The binder covers a mostly helical surface of a PTS EIIA type-2 domain-containing protein from an Actinomycetes bacterium. A cluster of lysines lies beside a patch of acidic side chains and a tyrosine, with a strand and loops along the edge. The binder is an antibody Fv. All structures and outcomes described here come from computation, and no affinity has been measured.

Target sequence: MLIYKDNIFIDPAINNRQELFDLFNKKLFKKGFVKKGFYRALIERERSYPTGLCVENINIALPHTNPDMVIRETVAVATVKSPVSFGKMGDPDSTIGVSIIFLLLIKNKKAKFYHNLLNKIKNSDILHKIYESDNSQALCLLLIKLLNT

Starting Fv: VH: EVQLQESGPSLVKPSQTLSLTCSVTGDSVTNGFWSWIRKFPGNKLEYMGYIDDDGSTDYHPSLKSRISITRDTSKNQHYLQLSSVTTEDTATYYCANHGLQYWGEGTLVTVSA VL: DIVLTQSPATLSVTPGDSVSLSCRASQSIFNLLHWYQQKSHESPRLLIKYASNLLSGIPSRFSGSGSGTDFTLSINSVETEDFGMYFCQQSEDDPYTFGGGTKLEIK

Folding the sequences together gives this model.
């Protein structure tokens, strides 16, 4: 899995989930990671299958789309000082304020990758290190470690 | 709170280059996209282009041959240059942040001999 | 370019009336449609993002609806400070484009 510093956003200037997904879409489409229509696909899937989750006393989200929208596999990450509202996984009528967003660009074995990622983050303090990072290069190295071990 | 302020000449002669400065406070010009928009007489708004956080730009196709958007991160400013202006470039020019939520006050630029 | 067509061009109303302003896109833009108010000698003021998300500080009498190609800005019980120009703007495709505007004026 290749991880790119340019797909890491530390406290970006956004106010809600739609602005965050819009930012992800504009950056990733311009750089050739996703197909046109990715924003709509992301919004609609998160509405139908919310990904908000509390792990290690940090609320995270793991948004993703159908694989056919992905050109190049990667993970994009945003950390936010002001929590962004996401629907809670398994409870679409509840919301939680999310501080770390892992945007998953996965073409193959999506379910296996997703479950492996969840297992890795709940058995370490890596989320707190990610949240506290103020340097996109350092955060990129943390993500490489997380995703490739 | 994010604040933006345009500055530059109010009168430019045809064939000259229009140059405007947007001064930003309350956010960094390296955070997100920074845009220029103009409003023609008759209330027509035109999105001219933007500079993003990595310094790359994207311009309206009709302006691509004569527009330049740049920035100076040490001054927290971004700039518009529009070359070879004509009277059809007379407009109020605005700078705005990513998402077009925060706009400058606008500056009227008249192109006249 | 995606063309946004606003109608009517002018809407004359009495304070207290409820109104709807239309914006139609030349192709689907999903929910990537935003609404602005501009009063004389002021900068545009963002009212609604993503068709229906009312910005903080905007009065609740403003609401937005629609998806795809047809969008509506509604004002329930127009107040005197609401008169001015209203513009829609799309962010689905580059370049971003604006509608031609609707002038809301006192009858």
């Amino acid at each position: 899995m290749l991880i790119y510093k340019d797909n890491i956003f530390i406290d970006p200037a956004i106010n809600n989930r739609q602005e965050l997904f819009d930012l992800f879409n504009k950056k990733l489409f311009k750089k050739g990671f996703v197909k046109k229509g990715f924003y709509r696909a992301l919004i609609e899937r998160e509405r139908s299958y919310p990904t908000g989750l509390c792990v290690e006393n940090i609320n995270i989200a793991l948004p993703h789309t159908n694989p056919d929208m992905v050109i190049r596999e990667t993970v994009a990450v945003a950390t936010v000082k002001s929590p962004v509202s996401f629907g809670k996984m398994g409870d679409p009528d509840s919301t939680i304020g999310v501080s770390i967003i892992f945007l998953l660009l996965i073409k193959n074995k999506k379910a296996k990758f997703y479950h492996n990622l969840l297992n890795k983050i709940k058995n370490s303090d890596i989320l707190h290190k990610i949240y506290e990072s103020d340097n996109s290069q350092a955060l990129c190295l943390l993500l490489i470690k997380l995703l490739n071990t | 709170e994010v604040q933006l302020q345009e500055s530059g000449p109010s009168l430019v002669k045809p064939s000259q280059t229009l140059s405007l400065t947007c001064s930003v406070t309350g956010d960094s010009v390296t955070n997100g996209f920074w845009s220029w928009i103009r409003k023609f007489p008759g209330n027509k708004l035109e999105y001219m282009g933007y500079i993003d956080d990595d310094g790359s730009t994207d311009y309206h196709p009709s302006l691509k041959s004569r527009i330049s958007i740049t920035r100076d991160t040490s001054k927290n400013q971004h700039y518009l240059q529009l070359s070879s202006v004509t009277t059809e470039d007379t407009a109020t020019y605005y700078c705005a942040n990513h998402g077009l939520q925060y706009w400058g006050e606008g500056t009227l630029v008249t192109v006249s001999a | 370019d995606i063309v946004l067509t606003q109608s009517p061009a002018t809407l004359s109303v009495t304070p207290g009336d409820s109104v709807s302003l239309s914006c139609r896109a030349s192709q689907s833009i999903f929910n990537l449609l935003h609404w602005y108010q501009q009063k004389s000698h002021e900068s545009p003021r963002l009212l609604i993002k993503y068709a229906s998300n009312l910005l903080s500080g905007i009065p609740s009498r403003f609401s937005g609806s629609g998806s795809g190609t047809d969008f509506t800005l509604s004002i329930n019980s127009v107040e005197t400070e609401d008169f001015g120009m209203y513009f829609c703007q799309q962010s689905e495709d580059d370049p971003y484009t604006f509608g031609g505007g609707t002038k809301l004026e006192i009858k």

Binder residues carry the prefix H: (heavy chain) or L: (light chain), while target residues have none. Numbering is sequential along each chain rather than by an antibody scheme. Each step is compared with the parent sequence, the best design up to that point.

The first step is H:H98T, in CDR-H3, where the histidine grazes A13 and L23. Predicted binding is essentially unchanged, and the parent sequence stays. Threonine makes no lasting contact, which suggests that the histidine contributes little in this setting.

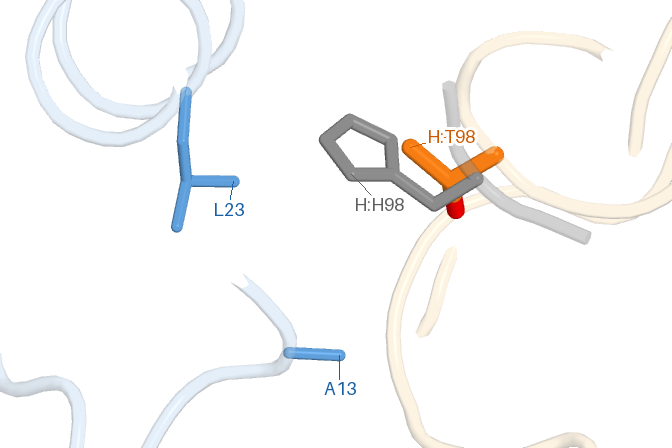
H:H98T beside A13 and L23, with the old side chain in gray, the new one in orange and target residues in blue. These views use one predicted model apiece and draw its polar contacts as dashes; the text goes by what most predictions agree on, which may be fewer bonds.

Next comes H:D54Y + H:H98I + L:N53S, replacing an aspartate that forms a salt bridge with K31, the same histidine, and an asparagine hydrogen-bonded to Q18. Predicted affinity decreases sharply. The variant cannot be placed reliably on the target, so the loss of polar contacts is only a possible explanation.

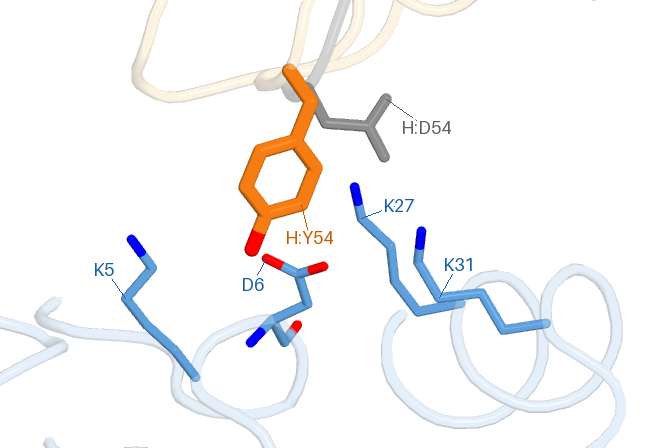
H:D54Y, overlaid on the parent pose, near D6, K27 and K31.

The swap H:N31W alters a CDR-H1 asparagine in light contact with D11, P12 and A13. Predicted binding is weaker. Tryptophan only brushes A13, so its large ring apparently finds no pocket along this strand.

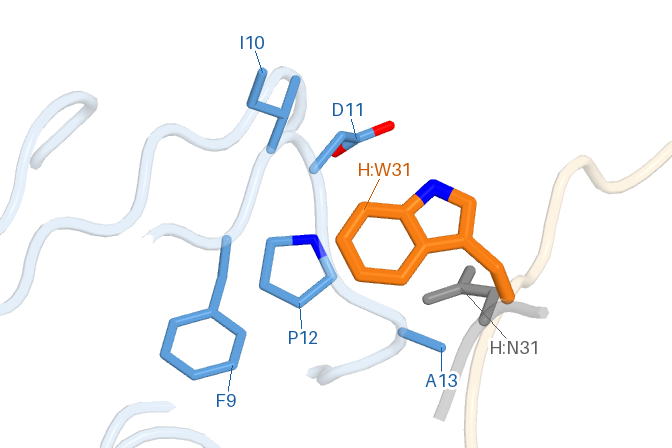
H:N31W alongside target residues F9 to A13.

In CDR-L1, L:F30L replaces a ring that rests against Y39, R40, I43 and E44. The result is a large decrease in predicted affinity, with no well-defined binding orientation. Leucine is also hydrophobic, so this helix probably calls for the broad, flat face of phenylalanine.

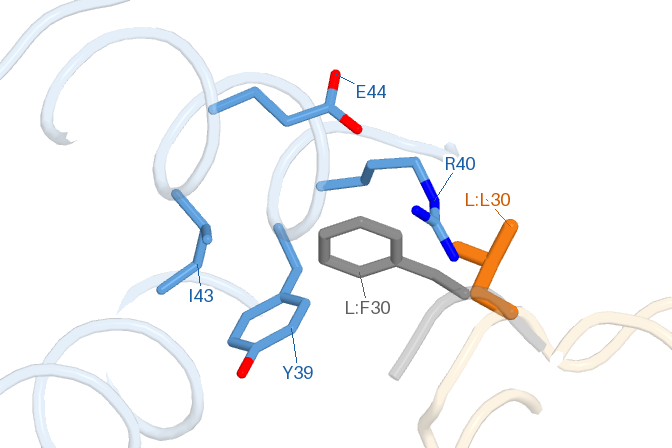
L:F30L with Y39, R40, I43 and E44.

The step H:N31R + H:S56D + L:E92D changes the asparagine near D11, a serine hydrogen-bonded to K30, and a glutamate that just reaches K36. Predicted binding is stronger, and the variant becomes the parent sequence. H:R31 forms a salt bridge with D11 and a hydrogen bond to its backbone, while L:D92 holds K36 through both charge and a backbone hydrogen bond. H:D56 only skims K30. Around it, H:D54 switches from K31 to K27, H:D52 loses its bridge to K30, and the H:T57 backbone bonds to that lysine. The new pairs at D11 and K36 plausibly explain the gain, although no swap is isolated.

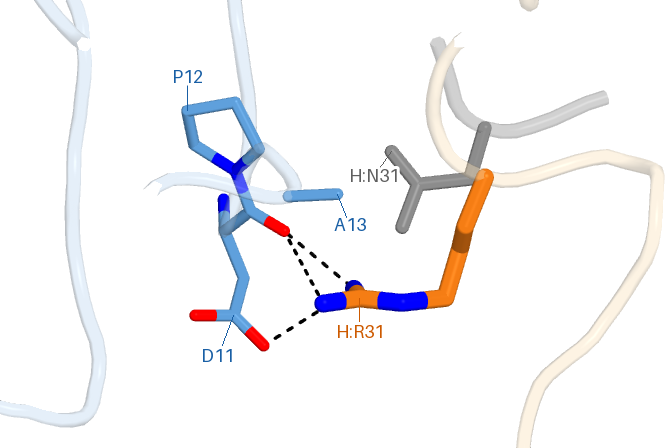
H:N31R beside D11, P12 and A13.

In H:D58Y + L:Y50V + L:S91G, the outgoing aspartate grazes K30 and the serine has no stable partner, whereas the tyrosine lies against Q18, E19, D22 and Y39 and hydrogen-bonds to D22. Predicted binding is much weaker. No dependable model of the complex emerges; removal of the tyrosine ring is a likely cause, but the other swaps may contribute.

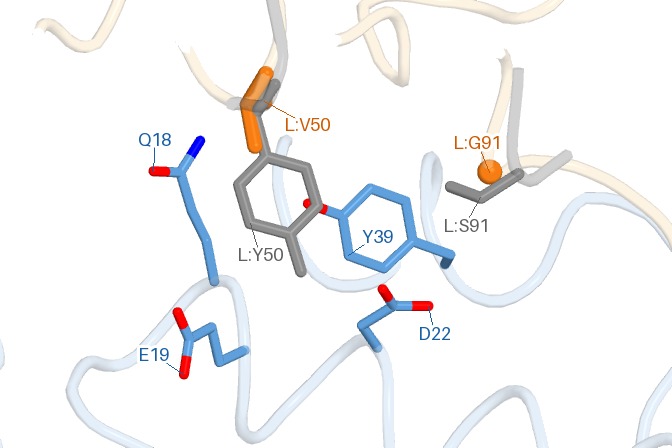
L:Y50V + L:S91G, overlaid on the parent pose, with Q18, E19, D22 and Y39.

H:H98T is then tried in the current parent sequence, where the histidine sits against K26. Predicted affinity increases, and the swap is kept. Threonine makes only a glancing contact with A13, so no new bond accounts for the gain. A smaller residue may suit the rearranged interface near K26. The same swap was neutral earlier, which shows that its effect depends on the surrounding sequence.

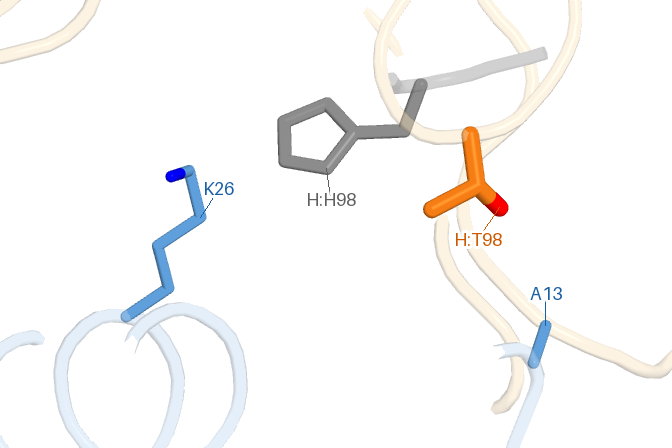
H:H98T with A13 and K26.

The following step, H:W34Q + H:D53L + L:D94E, replaces H:D53, which is salt-bridged to K27, and two residues without persistent target contacts. Predicted binding is stronger, so all three swaps are carried forward. H:Q34 remains out of contact, H:L53 lightly meets the hydrophobic F9, P12 and L23, and L:E94 pairs with K30, probably helped by its extra length. H:D56 now bridges K27 and K31, and H:R31 adds a backbone-to-backbone hydrogen bond with A13. Together these seem to outweigh the loss of H:F33 packing against L23, K26 and K27.

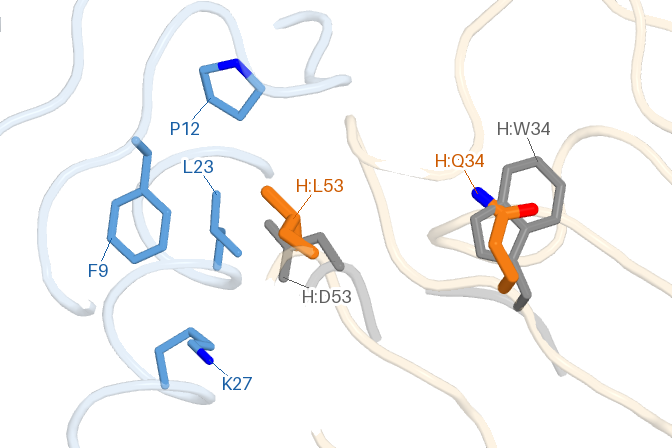
H:D53L + H:W34Q with F9, P12, L23 and K27.

H:F33Y + H:L53S + H:D56S alters a phenylalanine that brushes L23, the leucine near F9, P12 and L23, and the aspartate that bridges K27 and K31 close to the like-charged D6. Predicted affinity decreases. H:Y33 and H:S56 have no steady partners, H:S53 just reaches K27, and the links from H:R31 to the A13 backbone and from H:D54 to K27 disappear. Easing repulsion at D6 apparently fails to repay the lost bonds.

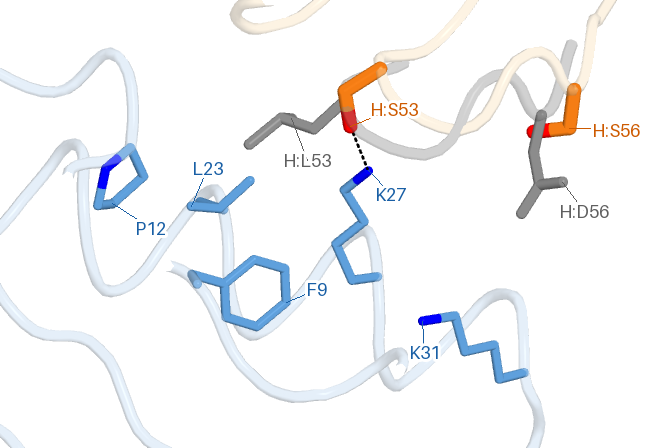
H:L53S + H:D56S with F9, P12, L23, K27 and K31.

With H:D56S + L:L32G + L:N53S, the same aspartate is exchanged along with a leucine resting on Y39 and the asparagine bonded to Q18. Predicted binding is far weaker. L:S53 keeps the Q18 bond and L:N31 adds another, but H:S56 and L:G32 lose contact, and L:D92 releases K36. The cost therefore seems to lie in lost charge pairing and reduced cover of Y39.

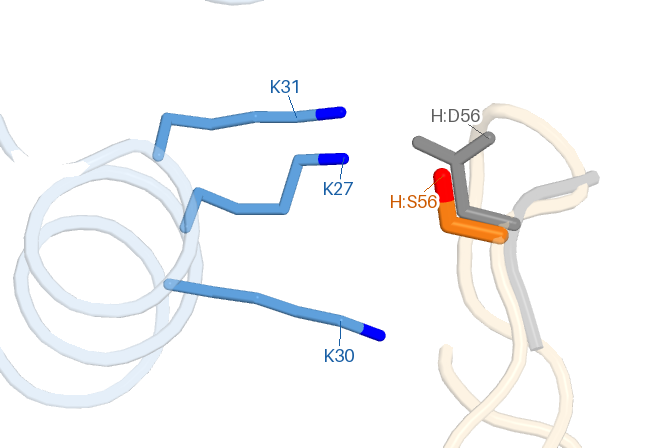
H:D56S near K27, K30 and K31.

The step H:D52E + L:S91N + L:E94D concerns two acids, paired with K27 and K30 respectively, and a serine whose backbone bonds to K26. A decrease in predicted affinity follows. H:E52 bridges both K27 and K30, and L:N91 adds a hydrogen bond to D22, yet L:D94 and H:D58 both lose K30. Which acids reach that lysine may matter, even when total charge is conserved.

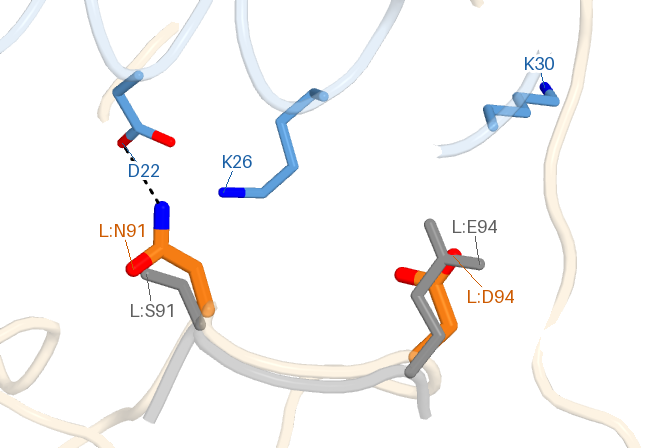
L:S91N + L:E94D with D22, K26 and K30.

L:Y50S acts on the CDR-L2 tyrosine that covers Q18, E19 and D22 and hydrogen-bonds to D22. Predicted binding is weaker. Serine only grazes Q18 and Y39, and is probably too small to fill the site. Elsewhere L:E94 loses K30, while H:L53 settles on L23 and the H:T57 backbone bonds to K30.

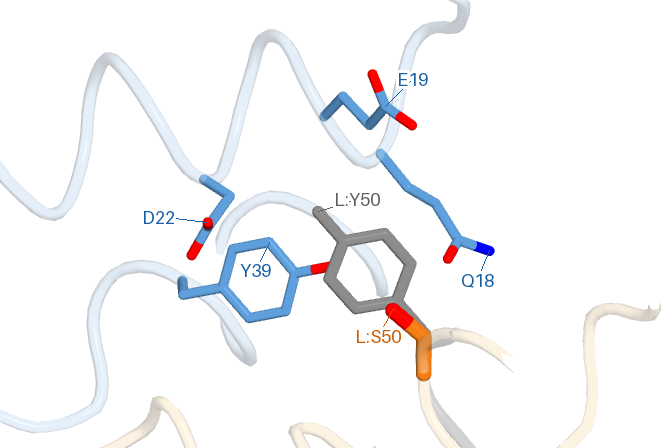
L:Y50S with Q18, E19, D22 and Y39.

L:Y50F removes just the hydroxyl from the same tyrosine, the partner of D22. Predicted affinity stays about level, and the parent sequence is retained. Phenylalanine lies against Q18, E19, D22 and Y39 without the hydrogen bond. Taken with the serine and valine variants, this suggests that the ring matters more than the hydroxyl.

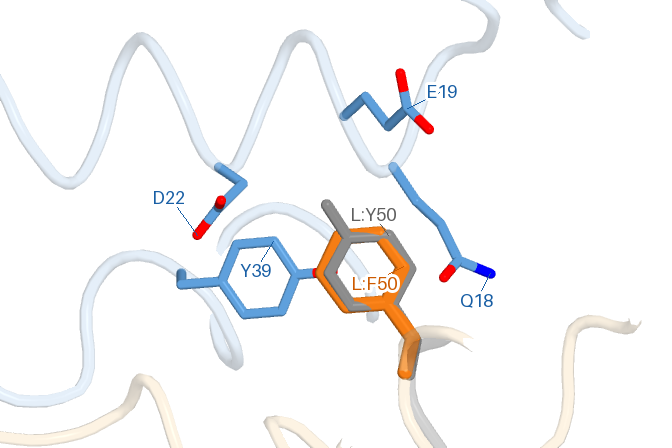
L:Y50F with Q18, E19, D22 and Y39.

In H:D54W + L:F30L + L:D92E, the old residues respectively bridge K27 near D6, lean on Y39 and R40, and hold K36. Predicted affinity decreases steeply. H:W54 lies against D6 and K27 and bonds to the I8 backbone, and H:F33 regains L23. However, L:L30 has no stable contact, and L:E92 keeps the K36 salt bridge without the backbone bond. Since L:F30L alone was very costly earlier, it is the main suspect.

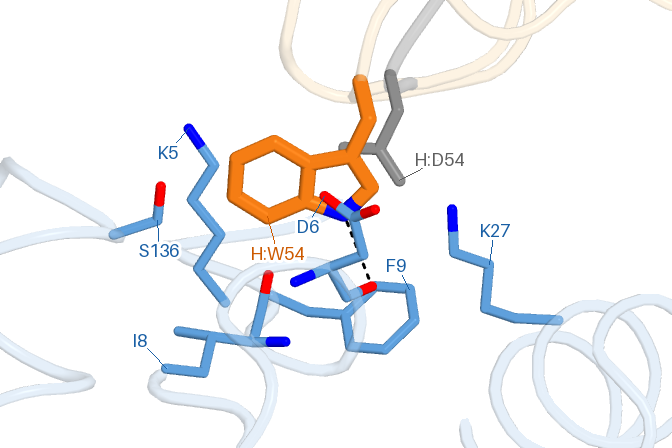
H:D54W near D6, I8, F9 and K27.

H:R31P + L:S91G + L:D92N replaces the arginine bonded to D11, P12 and A13, together with the partners of K26 and K36. Predicted binding is much weaker, and the placement of the Fv becomes uncertain. Proline and asparagine cannot form the former salt bridges, and proline and glycine may also disturb the loops, but these effects cannot be separated.

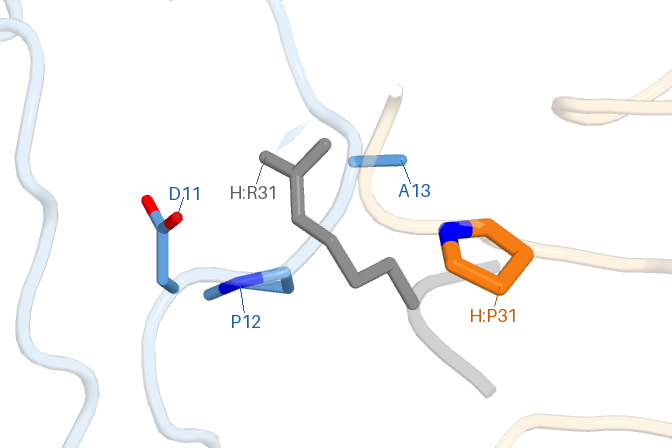
H:R31P, overlaid on the parent pose, beside D11, P12 and A13.

The best design overall carries H:N31R + H:W34Q + H:D53L + H:S56D + H:H98T + L:E92D + L:D94E. Its predicted binding is far stronger than that of the starting Fv, and its interface is modelled with confidence.

Final Fv: VH: EVQLQESGPSLVKPSQTLSLTCSVTGDSVTRGFQSWIRKFPGNKLEYMGYIDLDGDTDYHPSLKSRISITRDTSKNQHYLQLSSVTTEDTATYYCANTGLQYWGEGTLVTVSA VL: DIVLTQSPATLSVTPGDSVSLSCRASQSIFNLLHWYQQKSHESPRLLIKYASNLLSGIPSRFSGSGSGTDFTLSINSVETEDFGMYFCQQSDDEPYTFGGGTKLEIK

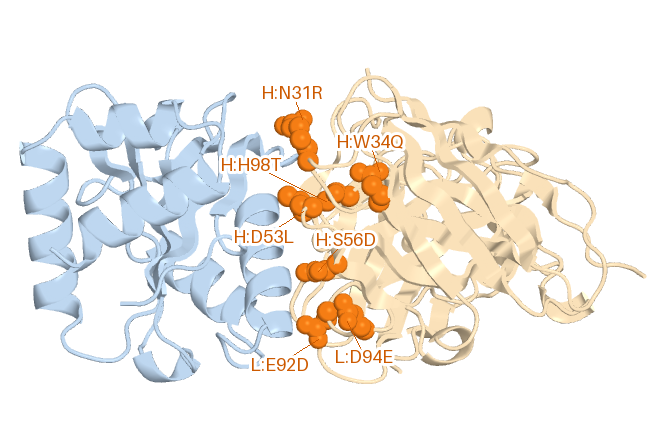
The final complex, with the target in pale blue, the binder in pale orange and side chains that differ from the start as orange spheres.

Against this target, the predictions favor two aromatic anchors in the light chain: phenylalanine at L:30 against Y39 and R40, and tyrosine or phenylalanine at L:50 over Q18, E19 and D22. Single swaps support both. Beside them in the model, L:L32 covers Y39 and L:K49 pairs with E19.

The predictions also favor complementary charges, although this evidence comes from combined swaps. Arginine at H:31 meets D11, aspartates at H:52, H:54, H:56 and H:58 surround K27, K30 and K31, glutamate at L:94 reaches K30, and aspartate at L:92 holds K36. Threonine is preferred to histidine at H:98 once H:R31, H:D56 and L:D92 are present. The changes to avoid are small or aliphatic residues at the aromatic anchors, tryptophan and probably proline at H:31, and combinations that strip away the acids facing the lysines.